User: The site on bacterial heat shock protein 15 is rich in arginine and lysine, with little hydrophobic surface. How does a binder grip side chains that are so comfortable in water?

The target is: MQGETAKVRLDKWLWAARFFKTRQLACEAINGGKVHLNGQRTKPGKEIKAGSQLRIHKGSLEWELEVKVAASKRRPAEEAKTFYVESEESFLRRQRLTQELREQRAVEPHSMRGKPSKRDRRMIHRFTAKGE

The starting minibinder is: QYSWLSKKGRKAARLFKKYYKRKAKKGPVKEDDVFDIIMAQKSLLSSMSKSEIAEFMRYVREVVAELGGSSESFEDLDFIEEIYMELLEQ

The two are predicted to dock like this:
């Protein structure tokens, strides 16, 4: 398979695919356990290739994807999206979370109470009950 | 010996050259090795001003150009500029 035998360091790939603005930030995320390779914690210098499975936590969002191109150079966003395929479940989960956070902000902007409500607790449970 | 480097810059330079040479004894130095050597010093680098970082990266270019005679490790020195730009992104 052309290009699928090429390897690249995970930290460089995460930067090249635009998950992190800098390679150092990618290293920090990997070392902090925010990136799993083939289901396990890993190191920034671990090499990956086409077919490698990644789970990436960035803020409150999560991607589950398969590497398609072992890119080593940072490219514009539309080209970078071709370097991987995100699972449909991962994409839908991110969409749902983003919408729930937007709804939370729409309810909260005028309130200066400062203490959590039962609704805030329920929203946390929804996030944690998504499965997978 | 490098009078144009600050005190912190001279420390970073000394460590860079030391670890570069150590890596070079084991085989050709790769771009990722240079990245690792520089980023191993991130706490020192984060304490340096942008001008101090620029001076240090000038030193890095000089060392890599002088000691990086093995051509299979480096197609060009553009990767050094990429590292420099990353250090400026604070």
């Amino acid at each position: 398979m052309q290009g699928e035998t090429a390897k690249v360091r995970l930290d460089k790939w995460l930067w090249a695919a635009r998950f992190f603005k800098t390679r150092q930030l990618a290293c920090e995320a990997i070392n902090g356990g925010k990136v799993h390779l083939n289901g396990q914690r890993t190191k920034p210098g671990k090499e990956i290739k086409a077919g490698s499975q990644l789970r990436i936590h960035k803020g409150s969002l999560e991607w589950e994807l398969e590497v398609k191109v072992a890119a080593s150079k940072r490219r514009p966003a539309e080209e970078a999206k071709t370097f991987y395929v995100e699972s449909e479940e991962s994409f839908l989960r991110r969409q749902r979370l983003t919408q729930e956070l937007r709804e939370q902000r729409a309810v909260e902007p005028h309130s200066m109470r400062g203490k959590p409500s039962k609704r805030d607790r329920r929203m946390i449970h929804r996030f944690t009950a998504k499965g997978e | 010996q490098y009078s144009w480097l600050s005190k912190k810059g001279r420390k970073a330079a000394r460590l860079f050259k030391k670890y570069y040479k150590r890596k070079a004894k084991k085989g050709p130095v790769k771009e990722d090795d240079v990245f690792d050597i520089i980023m191993a010093q991130k706490s020192l680098l984060s304490s340096m001003s942008k001008s101090e970082i620029a001076e240090f990266m000038r030193y890095v270019r000089e060392v890599v150009a002088e000691l990086g005679g093995s051509s299979e490790s480096f197609e060009d020195l553009d990767f050094i500029e990429e590292i420099y730009m990353e250090l400026l992104e604070q």

Advisor: Every structure and outcome here is computed, and none rests on measurement. On binder helix 2, Glu31, Asp32 and Asp36 form salt bridges among target Arg9, Lys12 and Arg23, with Phe35, Met39 and Lys42 extending the contact. Binder helix 4 contributes Glu82, Glu86 and Glu89. Each step is compared with the parent sequence, the best design so far.

User: What happens to affinity when p.Glu86Asp is introduced into the binder?

Advisor: Predicted affinity rises, and the mutation is kept. Like the glutamate, Asp86 rests against target Thr22, Arg23 and Gln24 and hydrogen-bonds to the backbone of the latter two. The shorter side chain may make the same bonds while giving up less freedom of movement.

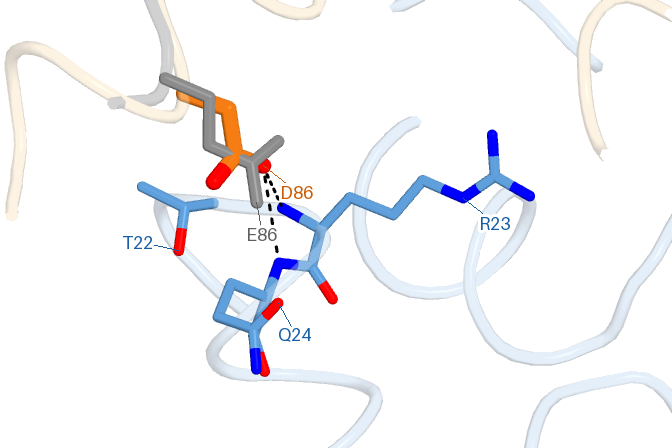
The p.Glu86Asp site, with the old side chain gray, the new one orange, and target Thr22, Arg23 and Gln24 blue. The close-ups each come from a single predicted structure, whose polar contacts are dashed; the text follows the consensus of the predictions, so the two can differ.

User: How does p.Lys42Leu fare against the new parent sequence?

Advisor: It fares far worse in the prediction. Binder Lys42 forms a salt bridge with target Glu28, an acid on this largely basic surface. Leucine cannot pair with that charge, which may be why the variant has no reliable placement on the target.

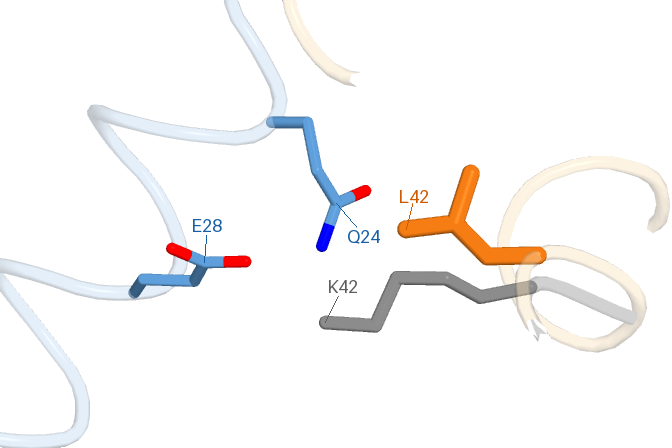
The p.Lys42Leu variant laid onto the earlier pose, with target Gln24 and Glu28.

User: What happens to binding with p.Glu89Asn?

Advisor: It is expected to go down. Binder Glu89 touches target Thr22 and pairs with target Lys21, whereas asparagine keeps only the Thr22 contact. The binder also shifts: its Met39 leaves target Gln24, and its Lys42 gains a hydrogen bond there. Either the lost charge or the shift could be responsible.

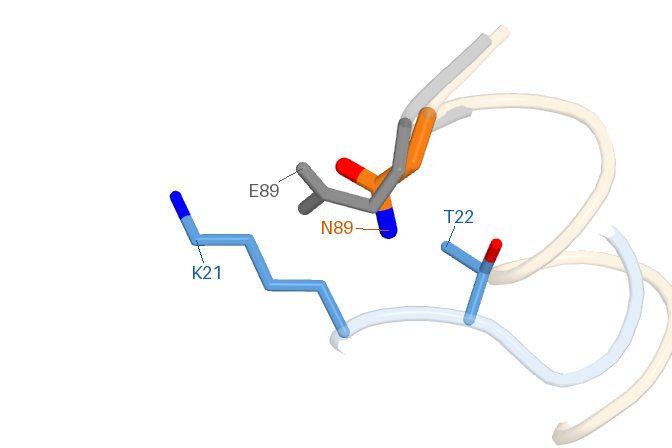
The p.Glu89Asn site beside target Lys21 and Thr22.

User: Does p.Glu31Gly leave the target bound more firmly?

Advisor: No, much less firmly, as modelled. The salt bridge to target Lys12 disappears, as does the one between binder Glu82 and target Lys73. Glycine makes no lasting contact and may also loosen helix 2.

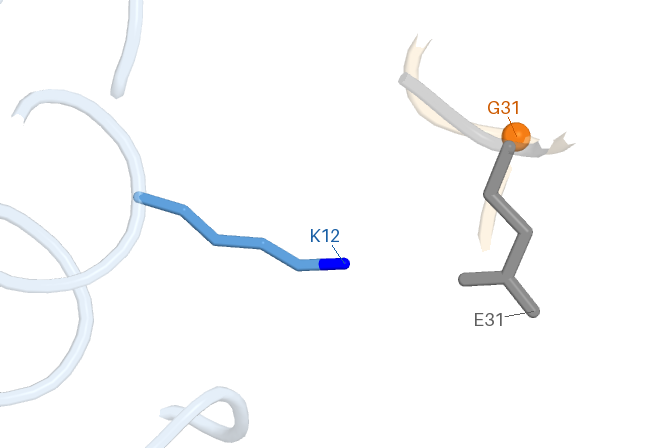
The p.Glu31Gly site with target Lys12.

User: Give me a call on p.Asp86Ile: keep, cut, or indifferent?

Advisor: Cut; predicted binding worsens sharply, and no dependable complex emerges. Isoleucine's side chain cannot accept hydrogen bonds from the backbone of target Arg23 and Gln24, so it probably leaves those groups without a partner.

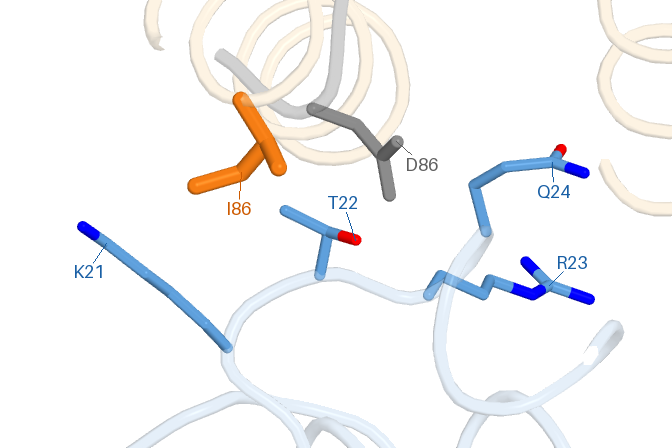
The p.Asp86Ile variant laid onto the earlier pose, with target Lys21, Thr22, Arg23 and Gln24.

User: What happens to affinity with p.Phe35Tyr, p.Glu82Asp and p.Asp86Ser together?

Advisor: Computed affinity falls steeply, and the binder's position becomes uncertain. The mutations add a hydroxyl to the ring lying against target Arg23 and Cys27, shorten the acid reaching target Trp15 and Lys73, and remove the carboxylate holding the target backbone. This step cannot separate their effects.

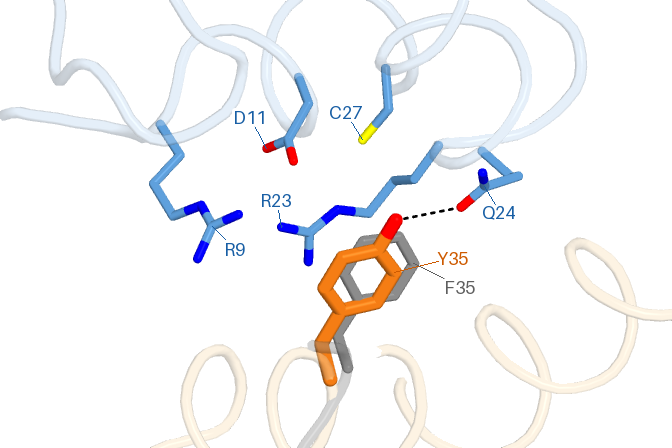
The p.Phe35Tyr site with target Arg9, Asp11, Arg23, Gln24 and Cys27.

User: How does p.Phe35Ile compare with the parent sequence?

Advisor: It is predicted to fare far worse, with no convincing bound arrangement. Binder Phe35 lies against target Arg23 and Cys27, and a flat aromatic ring suits both arginine and sulfur. Isoleucine is also hydrophobic, so that property alone seems insufficient.

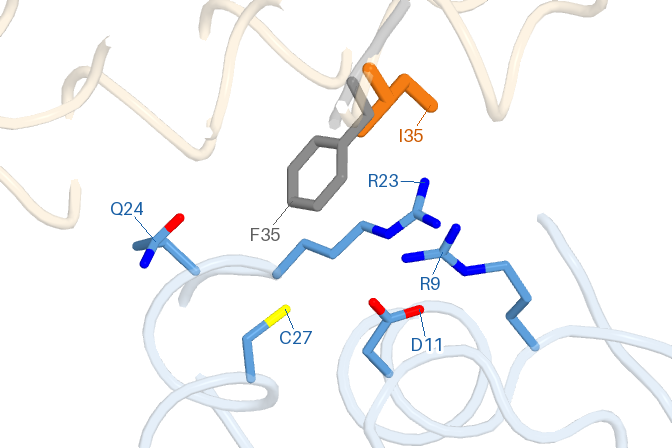
The p.Phe35Ile variant laid onto the earlier pose, with target Arg9, Asp11, Arg23, Gln24 and Cys27.

User: What happens to binding with p.Asp36Glu, p.Ser73Ala and p.Glu82Asp?

Advisor: It drops a long way in the prediction. Binder residue 36 still pairs with target Arg9, and binder loop residue 73 has no stable target contact in either form. Binder Asp82 stays against target Trp15 but loses the bridge to target Lys73. That is the visible loss, though any of these mutations could be the cause.

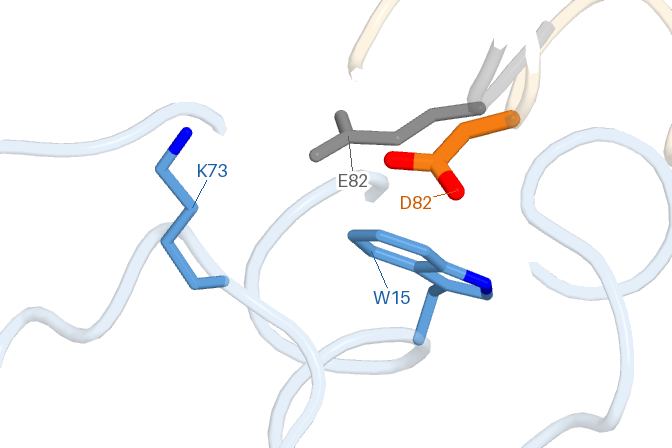
The p.Glu82Asp site with target Trp15 and Lys73.

User: Is the target held more firmly with p.Phe35Ala?

Advisor: No, the predicted hold is far weaker, and the binder cannot be placed with confidence. A methyl group presumably fills little of the space the ring occupies against target Arg23 and Cys27.

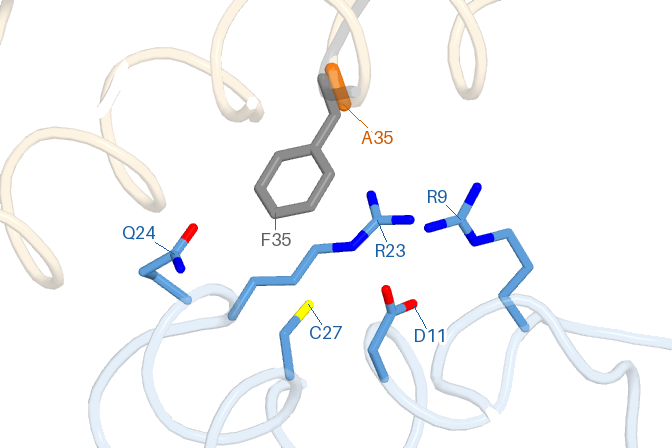
The p.Phe35Ala variant laid onto the earlier pose, with target Arg9, Asp11, Arg23, Gln24 and Cys27.

User: Keep, cut, or indifferent on p.Glu82Asp alone?

Advisor: Keep; modelled binding improves, and Asp82 joins Asp86 in the parent sequence. It retains the contact with target Trp15 and gives up the bridge to target Lys73, so the contacts do not explain the gain. Suspicion for the earlier combined losses now moves to its companion mutations.

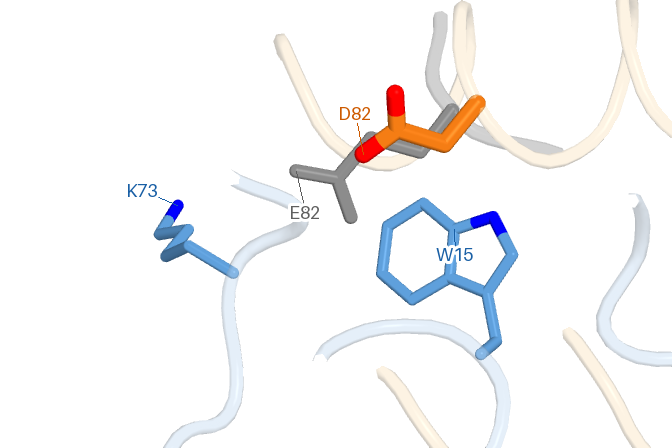
The lone p.Glu82Asp mutation with target Trp15 and Lys73.

User: What does p.Glu89Ala do to affinity?

Advisor: Predicted affinity holds steady, and the parent sequence stays. Binder Glu89 leans on target Thr22, which alanine only grazes. That contact appears dispensable here, and lost charge alone looks a less likely explanation for the asparagine result, although that comes from a different parent sequence.

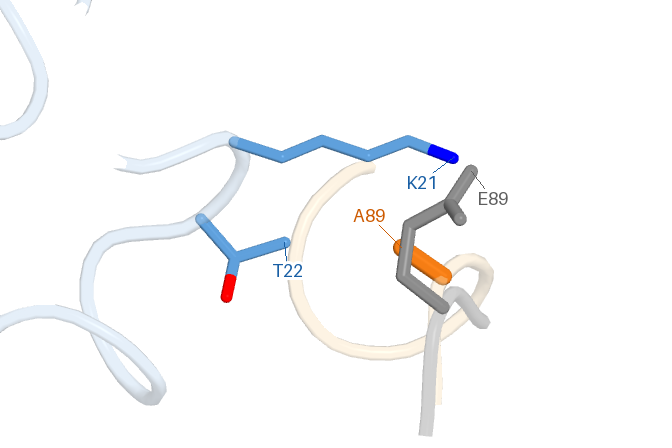
The p.Glu89Ala site with target Lys21 and Thr22.

User: How does p.Glu62Ser fare?

Advisor: About equally, by computation, so it is not carried forward. Neither side chain at this helix 3 position steadily engages the target. Binder Gln90 loses its contact with target Gln24, at no apparent cost.

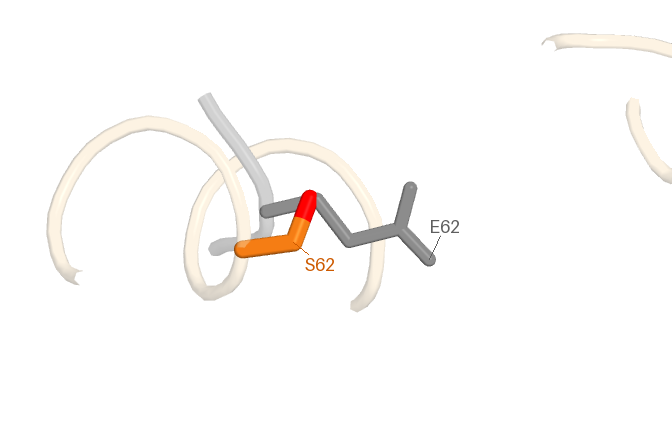
The p.Glu62Ser site, with no target residue close enough to draw.

User: What happens to binding with p.Asp36Glu alone?

Advisor: It is predicted to go down sharply. Glutamate keeps the salt bridge to target Arg9 and even adds packing against it, so the contacts do not account for the loss. The extra methylene may strain the pairing. This mutation could also explain the earlier drop alongside p.Ser73Ala and p.Glu82Asp.

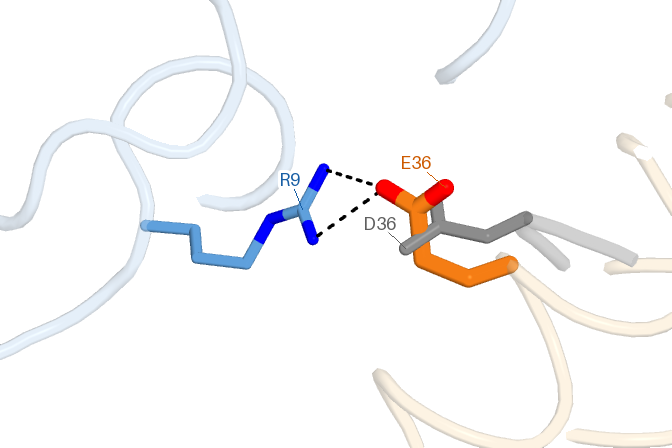
The p.Asp36Glu site with target Arg9.

User: Does p.Met39Asn give a firmer hold?

Advisor: No, a weaker one is expected. Binder Met39 nestles against target Gln24, while the shorter, polar asparagine only brushes that residue and target Cys27. Binder Asp86 also loses a hydrogen bond to Gln24, suggesting that methionine helps position the glutamine.

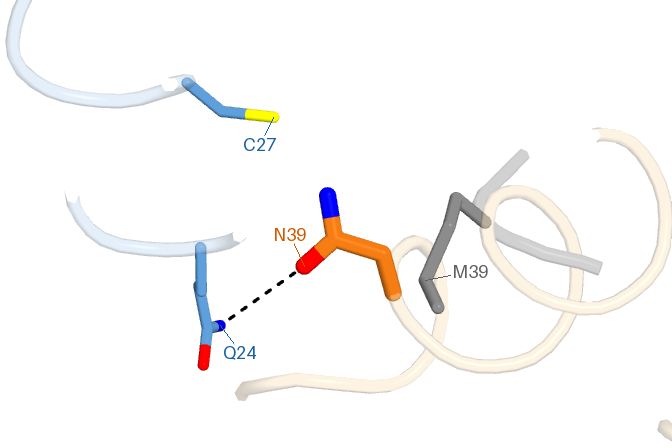
The p.Met39Asn site with target Gln24 and Cys27.

User: What is your call on p.Glu31Arg, p.Asp36Glu and p.Leu87Gln together?

Advisor: Cut; computed binding worsens greatly, leaving no trustworthy pose. Arginine puts a positive charge where an acid pairs with target Lys12, and Glu36 is already unfavorable alone. Binder Leu87 only skims target Gln24 in the parent sequence. How much the mutations at 31 and 87 add is unknown.

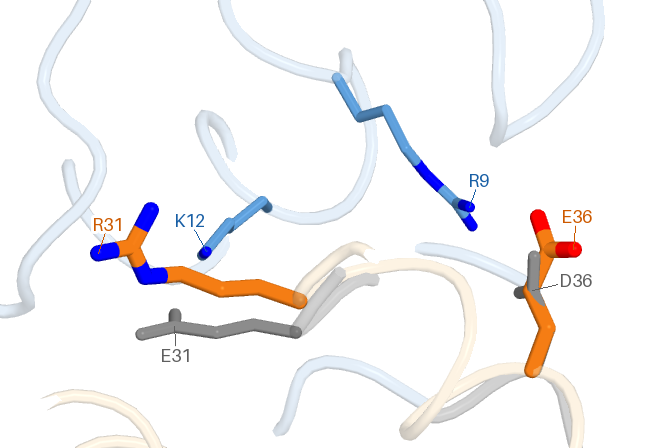
The p.Glu31Arg and p.Asp36Glu sites laid onto the earlier pose, with target Arg9 and Lys12.

User: What happens to affinity when p.Met48Phe is introduced?

Advisor: Modelled affinity rises, and Phe48 enters the parent sequence. This binder loop position makes no persistent target contact before or after, so the interface offers no explanation. The ring might steady the binder's own fold.

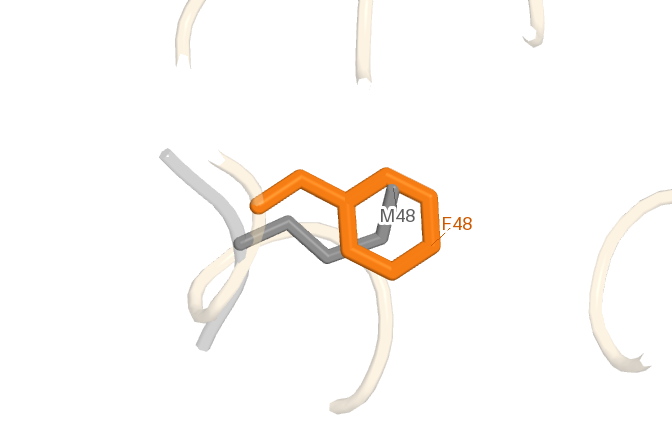
The p.Met48Phe site, with no target residue near enough to show.

User: How does a variant with p.Lys17Leu, p.Glu75Lys and p.Glu89Ala fare?

Advisor: It fares better in the prediction, and all three are kept. Binder residues 17, in helix 1, and 75, in a loop, have no regular target contact in either form. Ala89 gives up this parent sequence's packing and salt bridge with target Lys21 and scarcely reaches target Thr22. Since p.Glu89Ala alone is neutral on an earlier parent sequence, the gain may involve the other two, but neither is isolated.

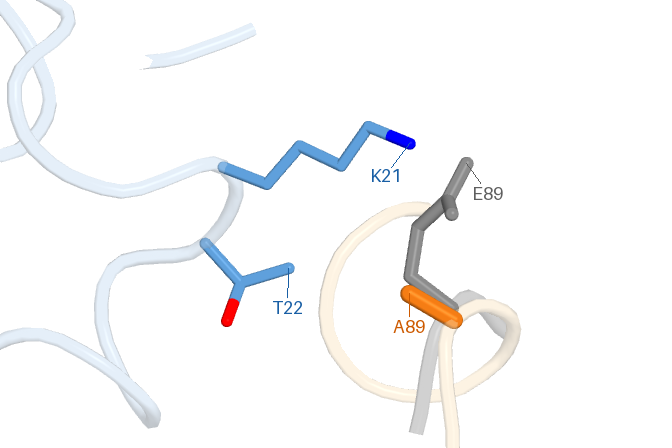
The p.Glu89Ala site beside target Lys21 and Thr22.

User: Which design is best overall?

Advisor: The one carrying p.Lys17Leu, p.Met48Phe, p.Glu75Lys, p.Glu82Asp, p.Glu86Asp and p.Glu89Ala. It is predicted to bind far better than the start, with a confidently modelled interface.

Its sequence is: QYSWLSKKGRKAARLFLKYYKRKAKKGPVKEDDVFDIIMAQKSLLSSFSKSEIAEFMRYVREVVAELGGSSESFKDLDFIEDIYMDLLAQ

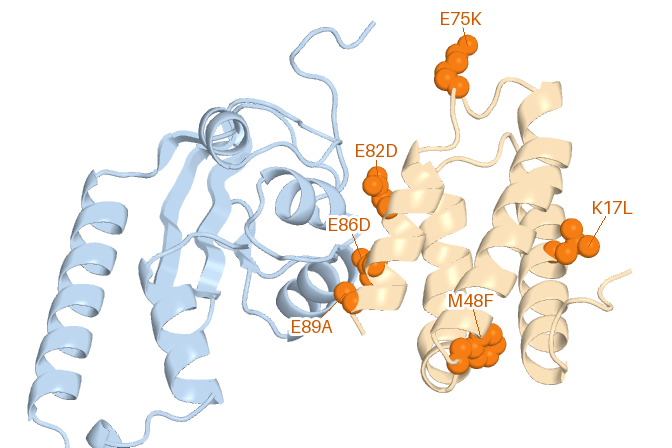
The final complex, with the target pale blue, the binder pale orange, and side chains that differ from the start as orange spheres.

User: What does this target want from a binder?

Advisor: The predictions favor acids on binder helix 2 facing the target's basic residues: Glu31 for Lys12, Asp36 for Arg9, and Asp32, which is never varied, for Lys12 and Arg23. Beside them, they favor the Phe35 ring against target Arg23 and Cys27, the long nonpolar Met39 against target Gln24, and a positive Lys42 for target Glu28. On binder helix 4, short acids do best, with Asp82 against target Trp15 and Asp86 on the backbone of target Arg23 and Gln24.

They argue against glycine at binder position 31, aliphatic replacements at 35, 42 or 86, asparagine at 39 or 89, and glutamate at 36. Matching charge is only part of the task: at 36, 82 and 86, the predictions prefer aspartate to the equally charged but longer glutamate.